Designing a minibinder for a Xanthomonadales cupin domain protein

The target is a cupin domain-containing protein from a Xanthomonadales bacterium.

Target sequence: MSAEIEQVLTQLLGDAADQLEPRCRPEPARRLALWQRIEQDVGFADEHRHLPAAGGDWRVLREGVLLKLLQRDDASGQAHYLVRYSAGSGFPRHPQRTVEECLLVAGDLRIGDVEMRVGDLQVALPGTEHGPLLSRHGALVYVRGVLGQVPTQRADPPDPL

Starting binder sequence: SKPVKKWYEKLLEKVQKYIAKVAKMIKILEASGKDEEKLERAKRLYRKLKRVEKILEEVIAEQ

Predicted starting complex, target first:
């Protein structure tokens, strides 16, 4: 199945050819060169998605804790997101219903009795309790798991750690 | 002007009309706020069509 832009351009090229006398039509080689120029400079496949680290759509998860959605499947709720803890903020101990994977990207984070190091991954398993979580100086955490509702209260992007 | 230039100009006209159609769709989708995936697809199509428009303008100028 052709990409949407390719289908649109194919239709528009055909429409233009049909509306003008044949002598107006460029030679086949010139039409091919135009198509190749468009393909090379524009591309027909969807581009890779690039989500810059700076900025973004940050939402308030709770006091002192912000969430930036990276990607979410609306049908299942499976998501990838960032959580930013301000200094002294945290999250209470809570039951886990689904798998949640937390990777410490920057700063400090303690989960229960475990002091995370940058690069550590913790997997919260269903049927267990997770937390409490505490960041003394601030933290950035990458999370993979089910996210039910995206928080609606917007926040300014946080400063880098 | 040259007959071949008319062909490129007609193609540019059709691309520009399609860009306007996509721009209207984007405005509708933004106002509704209900279908972020469709909005993002429309924005990607719009950006690609604008780049095609620029290429056609350059080609026409080269004629």
């Amino acid at each position: 199945m052709s990409a949407e832009i390719e289908q649109v351009l194919t239709q528009l090229l055909g429409d233009a050819a049909d509306q003008l006398e044949p002598r107006c039509r460029p030679e086949p080689a010139r039409r091919l060169a135009l198509w190749q120029r468009i393909e090379q400079d524009v591309g027909f496949a969807d581009e890779h998605r690039h989500l810059p680290a700076a900025g973004g759509d940050w939402r308030v998860l709770r006091e002192g804790v912000l969430l930036k959605l990276l990607q979410r499947d609306d049908a299942s709720g499976q998501a990838h997101y960032l959580v930013r803890y301000s200094a002294g903020s945290g999250f209470p101990r809570h039951p886990q219903r689904t798998v949640e994977e937390c990777l410490l990207v920057a700063g400090d984070l303690r989960i229960g009795d475990v002091e995370m190091r940058v690069g550590d991954l913790q997997v919260a398993l269903p049927g267990t309790e997770h937390g409490p979580l505490l960041s003394r100086h601030g933290a950035l955490v990458y999370v993979r798991g089910v996210l039910g509702q995206v928080p609606t209260q917007r926040a300014d992007p946080p400063d880098p750690l | 002007s040259k007959p071949v230039k008319k062909w490129y100009e007609k193609l540019l006209e059709k691309v520009q009309k399609y860009i306007a159609k996509v721009a209207k769709m984007i405005k509708i989708l933004e106002a509704s706020g209900k279908d972020e995936e469709k909005l993002e697809r429309a924005k990607r199509l719009y950006r690609k069509l604008k780049r095609v428009e620029k290429i056609l303008e350059e080609v026409i100028a080269e004629q």

Every structure described here, and every gain, loss or tie, is a computational estimate rather than a measurement.

Round 1. Is the starting binder, our first template, predicted to bind more strongly after changing valine 52 to tyrosine?

Result: No, it appears to bind far more weakly. Val52, on the binder's second helix, nestles against the target's Leu9, Ile38 and Val42. The variant cannot be placed reliably on the target, suggesting that this hydrophobic patch has no room for a large ring with a polar tip.

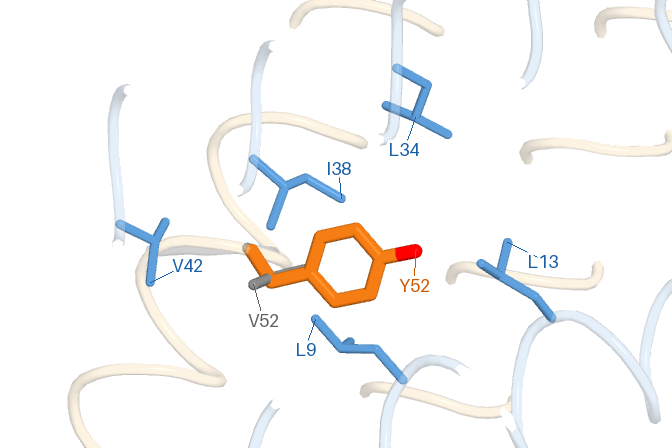
Valine 52 to tyrosine, with the old side chain gray, the new one orange, and target residues including Leu9, Ile38 and Val42 blue. Throughout, dashed lines are the polar contacts of just the one model drawn; the text goes by what most predictions agree on, which may be fewer bonds.

Round 2. How does changing lysine 14 to glutamate affect the binder?

Result: It probably matches the template, which stays. Both side chains hydrogen-bond from the first helix to target Gln19. Glutamate trades packing against target Leu12 and Asp15 for Ala16, and brings its negative charge near Asp15 without an evident net cost.

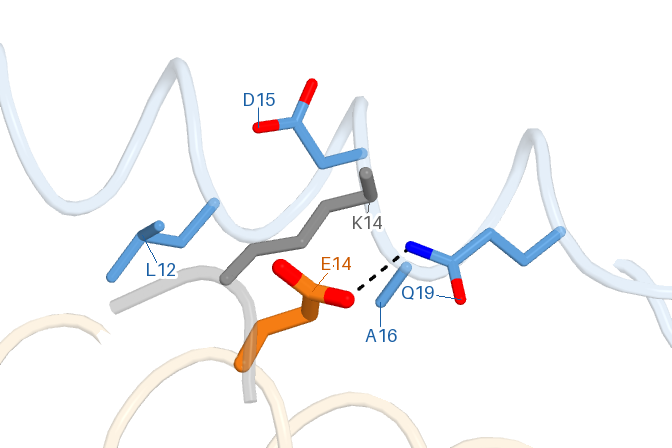
Lysine 14 to glutamate, beside target Leu12, Asp15, Ala16 and Gln19.

Round 3. Would a variant changing lysine 10 to glutamate and arginine 51 to tryptophan outcompete the template?

Result: No, it is predicted to lose badly. Binder Lys10 rests on target Ala16 and Leu20, while binder Arg51 hydrogen-bonds to the target's Asp41 backbone and pairs with its Glu47. No dependable complex emerges for the variant. Losing arginine's polar contacts is a plausible cause, but either substitution could be responsible.

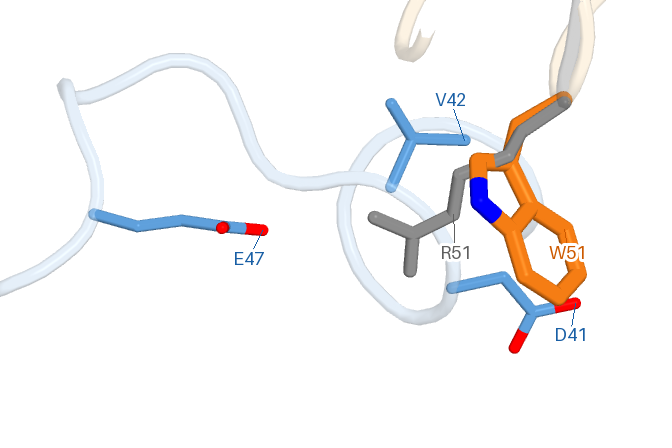
Arginine 51 to tryptophan, beside target Asp41, Val42 and Glu47.

Round 4. Is binding predicted to strengthen on changing valine 4 to lysine and tyrosine 18 to methionine?

Result: No, it appears to weaken. Binder position 4 moves from target Pro26 to Arg30, while Met18 keeps target Val8 and adds Leu12. Binder Trp7 and Tyr8 lose some contact with the target's Cys24 to Pro26 stretch, so the first helix may sit less comfortably.

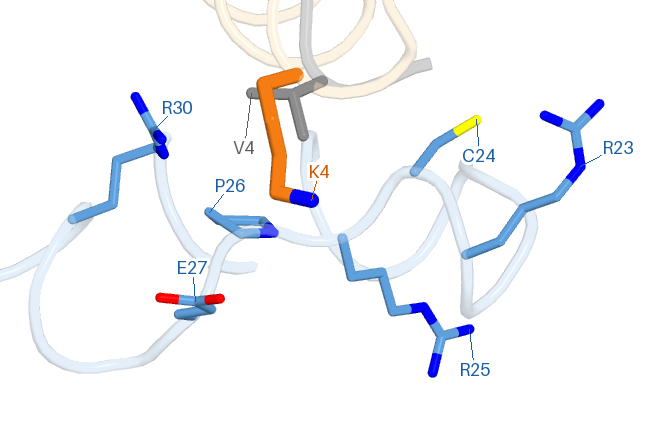
Valine 4 to lysine, near target Pro26 and Arg30.

Round 5. What does changing glutamate 58 to asparagine and valine 59 to isoleucine do to the binder?

Result: It probably performs like the template, and neither substitution is kept. Asn58 gives up a salt bridge to target Arg37, while Ile59 packs against that arginine, which valine only grazed. The effects may cancel.

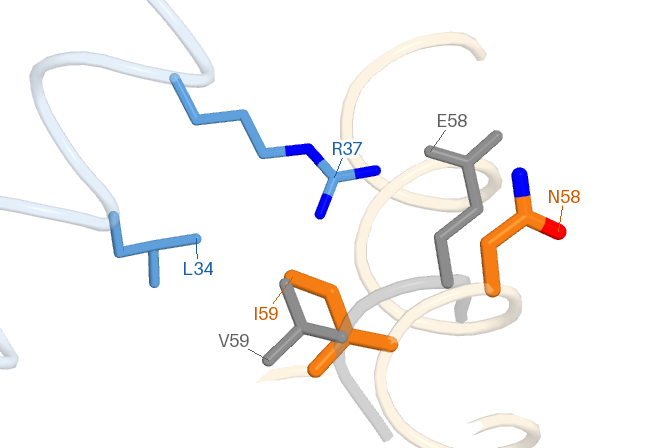
Glutamate 58 to asparagine and valine 59 to isoleucine, with target Leu34 and Arg37.

Round 6. Would the tyrosine 18 to histidine variant outcompete the template?

Result: Plausibly not; they look evenly matched in the prediction, so tyrosine stays. Either ring leans on target Val8, and the smaller one seems sufficient for that contact.

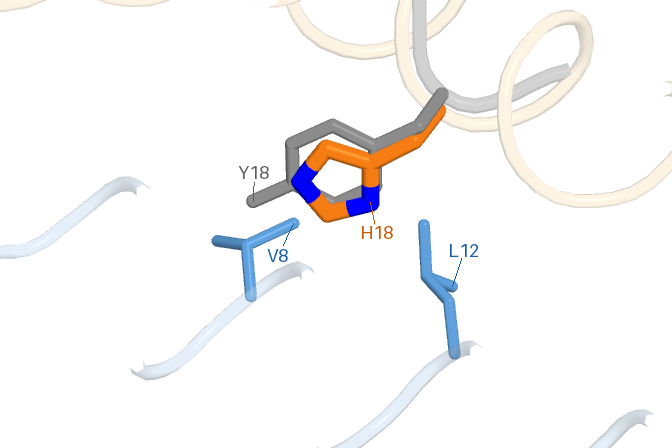
Tyrosine 18 to histidine, beside target Val8 and Leu12.

Round 7. Is the tryptophan 7 to phenylalanine variant predicted to bind more strongly?

Result: Yes, it appears to, and it becomes the template. Phe7, on the first helix, keeps tryptophan's contacts with target Leu13, Leu20 and Pro26, but exchanges Cys24, Arg25 and Arg31 for Ala16 and Ala17. The smaller, wholly nonpolar ring probably fits better among these leucines and alanines.

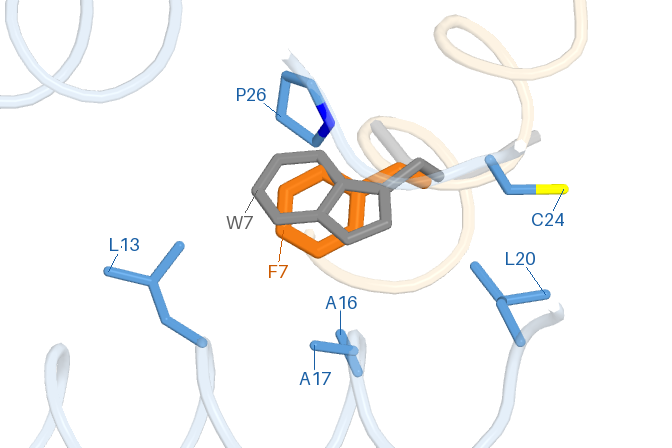
Tryptophan 7 to phenylalanine, among target Leu13, Ala16, Ala17, Leu20 and Pro26.

Round 8. How does the binder fare on changing arginine 41 to tyrosine, lysine 48 to isoleucine and leucine 49 to tyrosine?

Result: It probably falls far short of the template. Binder Arg41 has no lasting partner and Leu49 touches target Ile5, but binder Lys48 bonds to the target backbone at Gly43 and Ala45 and pairs with Asp46. Isoleucine cannot make those bonds, and Tyr49 may crowd the interface, though the variant gives no trustworthy complex to check.

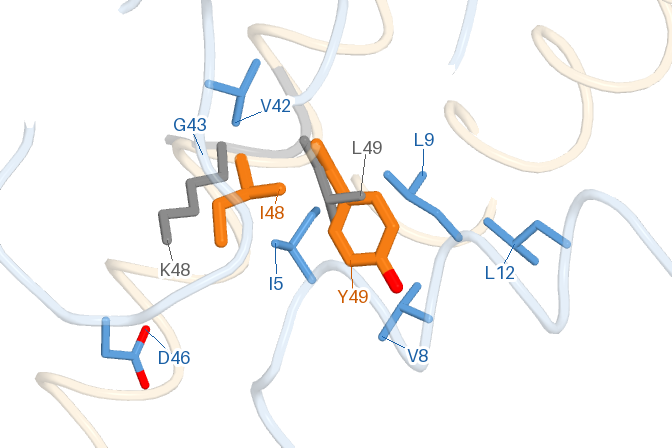
Lysine 48 to isoleucine and leucine 49 to tyrosine, near target Ile5, Val42, Gly43 and Asp46.

Round 9. Would changing lysine 10 to glutamine and tyrosine 18 to glutamine let the binder outcompete the template?

Result: No, it would be expected to lose. Gln10 only brushes target Ala16 and Leu20, where lysine packed, and Gln18 keeps target Val8 but loses Leu12. Thinner packing along the first helix may explain the decline.

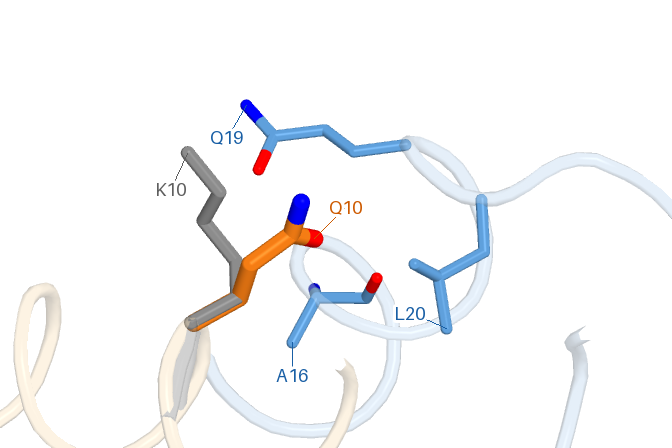
Lysine 10 to glutamine, beside target Ala16, Gln19 and Leu20.

Round 10. Is stronger binding predicted on changing lysine 6 to aspartate, arginine 41 to leucine and glutamate 58 to aspartate?

Result: No, it appears far weaker. Binder positions 6 and 41 make little or no contact before or after. The shorter Asp58 loses the salt bridge to target Arg37, and binder Val4 and Lys10 let go of target Pro26 and Leu20, respectively. Contacts alone hardly explain so large a drop; aspartate's poor fit in helices may contribute.

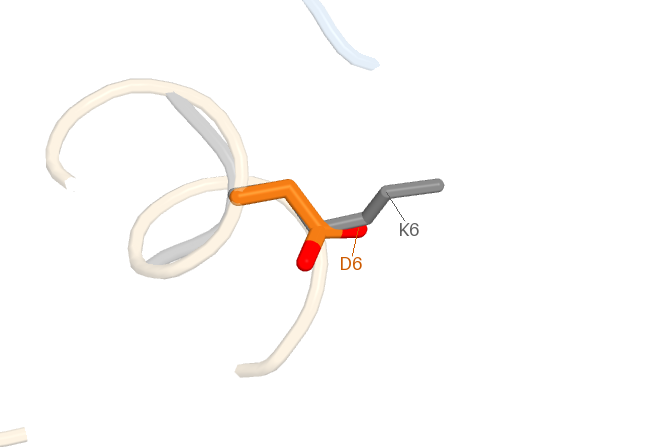
Lysine 6 to aspartate, with no target residue close enough to draw.

Round 11. What is the effect of changing proline 3 to phenylalanine, lysine 10 to glutamine and lysine 14 to asparagine?

Result: The variant probably outperforms the template, and replaces it. Phe3 reaches target Arg23 as well as Cys24. Gln10 keeps lysine's packing and adds a hydrogen bond to target Gln19. Asn14 retains its own bond to Gln19 while leaving target Asp15 and Ala16. No single substitution can take the credit, and Gln10 sat much more loosely in round 9.

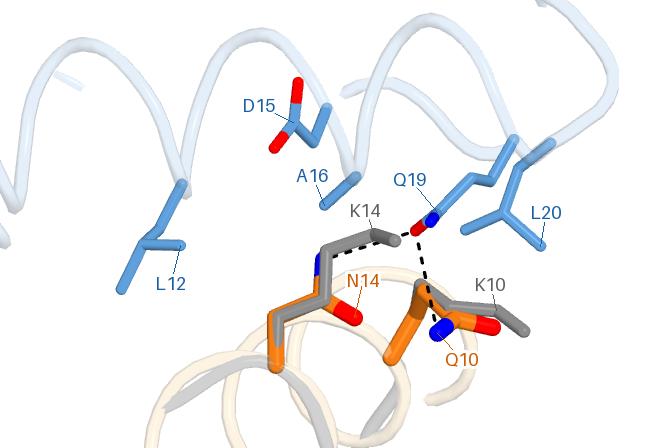
Lysine 10 to glutamine and lysine 14 to asparagine, with target Leu12, Ala16, Gln19 and Leu20.

Round 12. Would a variant changing arginine 44 to phenylalanine, leucine 49 to histidine and arginine 51 to phenylalanine beat the template?

Result: No, it is predicted to lose. Phe44 picks up target Ile5, while His49 leaves it for Val8. Phe51 merely skims target Val42 and forfeits arginine's hydrogen bond and salt bridge to target Asp41. This acidic region probably suits arginines better than nonpolar rings.

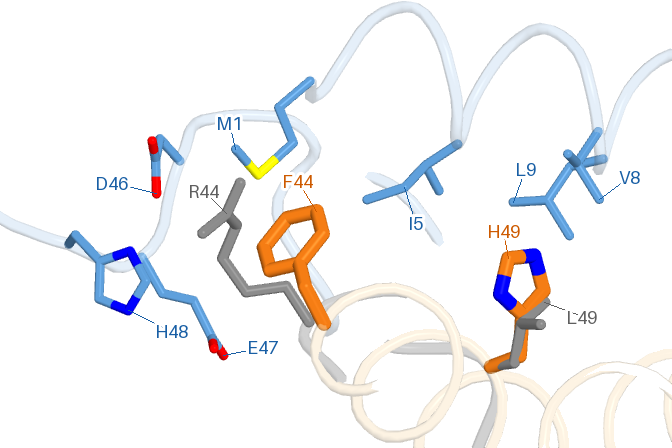
Arginine 44 to phenylalanine and leucine 49 to histidine, near target Ile5, Val8 and Asp46.

Round 13. Is binding predicted to tighten on changing phenylalanine 3 to tyrosine, valine 4 to tryptophan and isoleucine 55 to phenylalanine?

Result: No, it appears weaker. Trp4 adds target Arg30 and Phe55 adds target Leu34, but Tyr3 loses target Arg23. Binder Lys6, Gln10 and Asn14 also shed packing, so the extra bulk may nudge the first helix out of place.

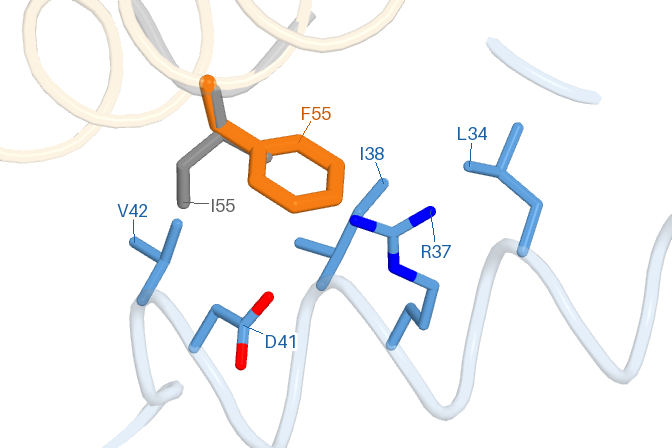
Isoleucine 55 to phenylalanine, among target Leu34, Arg37, Ile38 and Asp41.

Round 14. How does the glutamate 57 to lysine variant compare with the template?

Result: It probably matches it, and is not carried forward. Neither side chain holds on to the target, which may be why reversing the charge matters little. A salt bridge between binder Glu37 and target Arg49 disappears without apparent cost.

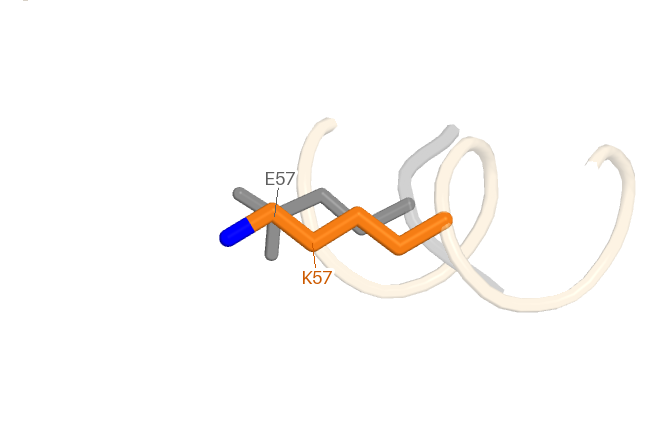
Glutamate 57 to lysine, with no target residue near enough to show.

Round 15. Would a variant changing tyrosine 18 to glutamine and isoleucine 55 to valine outcompete the template?

Result: Yes, it is predicted to, and it becomes the template. Gln18 keeps target Val8 and Leu12 this time, while Val55 keeps target Arg37 and Asp41 but releases Ile38. Binder Lys48 gains a bond to the target's Val42 backbone and a salt bridge to its Glu47, although binder Arg51 loses its salt bridge to Asp41. The smaller valine may let the second helix settle differently, but its effect is not isolated.

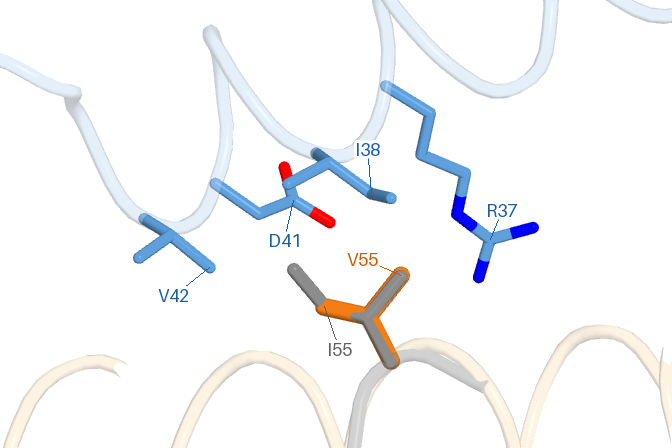
Isoleucine 55 to valine, beside target Arg37, Ile38, Asp41 and Val42.

Round 16. Is stronger binding predicted on changing arginine 47 to glutamine, arginine 51 to valine and valine 59 to glutamate?

Result: No, it appears weaker. Binder position 47 has no steady partner either way, and Glu59 gains a salt bridge to target Arg37. Val51 touches target Asp41 and Val42 but loses arginine's backbone bonds and its pairing with target Glu47. Binder Lys48 loses its backbone bonds too, and these losses probably outweigh the gains.

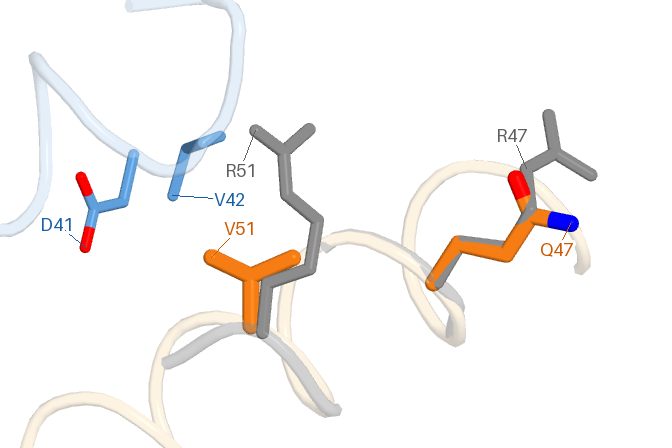
Arginine 47 to glutamine and arginine 51 to valine, with target Asp41 and Val42.

The best design comes from round 15 and is predicted to be far better than the start. It carries Phe3, Phe7, Gln10, Asn14, Gln18 and Val55.

Final binder sequence: SKFVKKFYEQLLENVQKQIAKVAKMIKILEASGKDEEKLERAKRLYRKLKRVEKVLEEVIAEQ

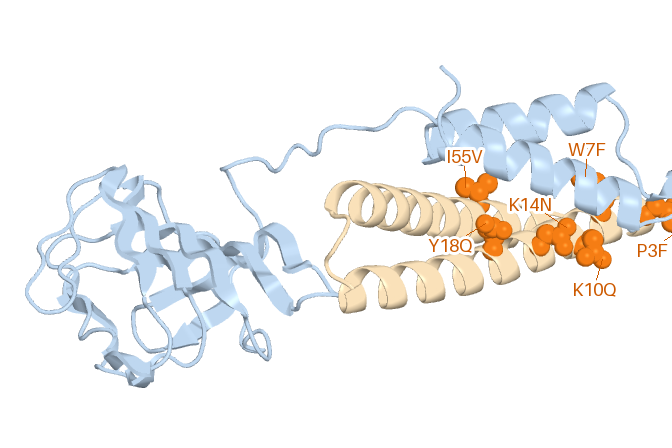
The final complex, with the target pale blue, the binder pale orange and side chains that differ from the start as orange spheres.

On the binder's first helix, the predictions favor phenylalanine over tryptophan at position 7, against target Leu13, Ala16, Ala17 and Leu20; this is the only gain traced to one substitution. They also favor Phe3 combined with amides at 10 and 14 that hydrogen-bond to target Gln19. Position 18 accepts tyrosine, histidine or, in a suitable context, glutamine.

On the second helix, they favor compact hydrophobic side chains at 49, 52 and 55, and long, positive ones at 48 and 51 to reach the target's backbone and acidic groups from Asp41 to Glu47. Binder Glu58 and Glu62 pair with target Arg37. The predictions argue against tyrosine at 52 and, less directly because those substitutions came in groups, against replacing Lys48 or Arg51, adding bulk at 4 and 55, or putting aspartates into the helices.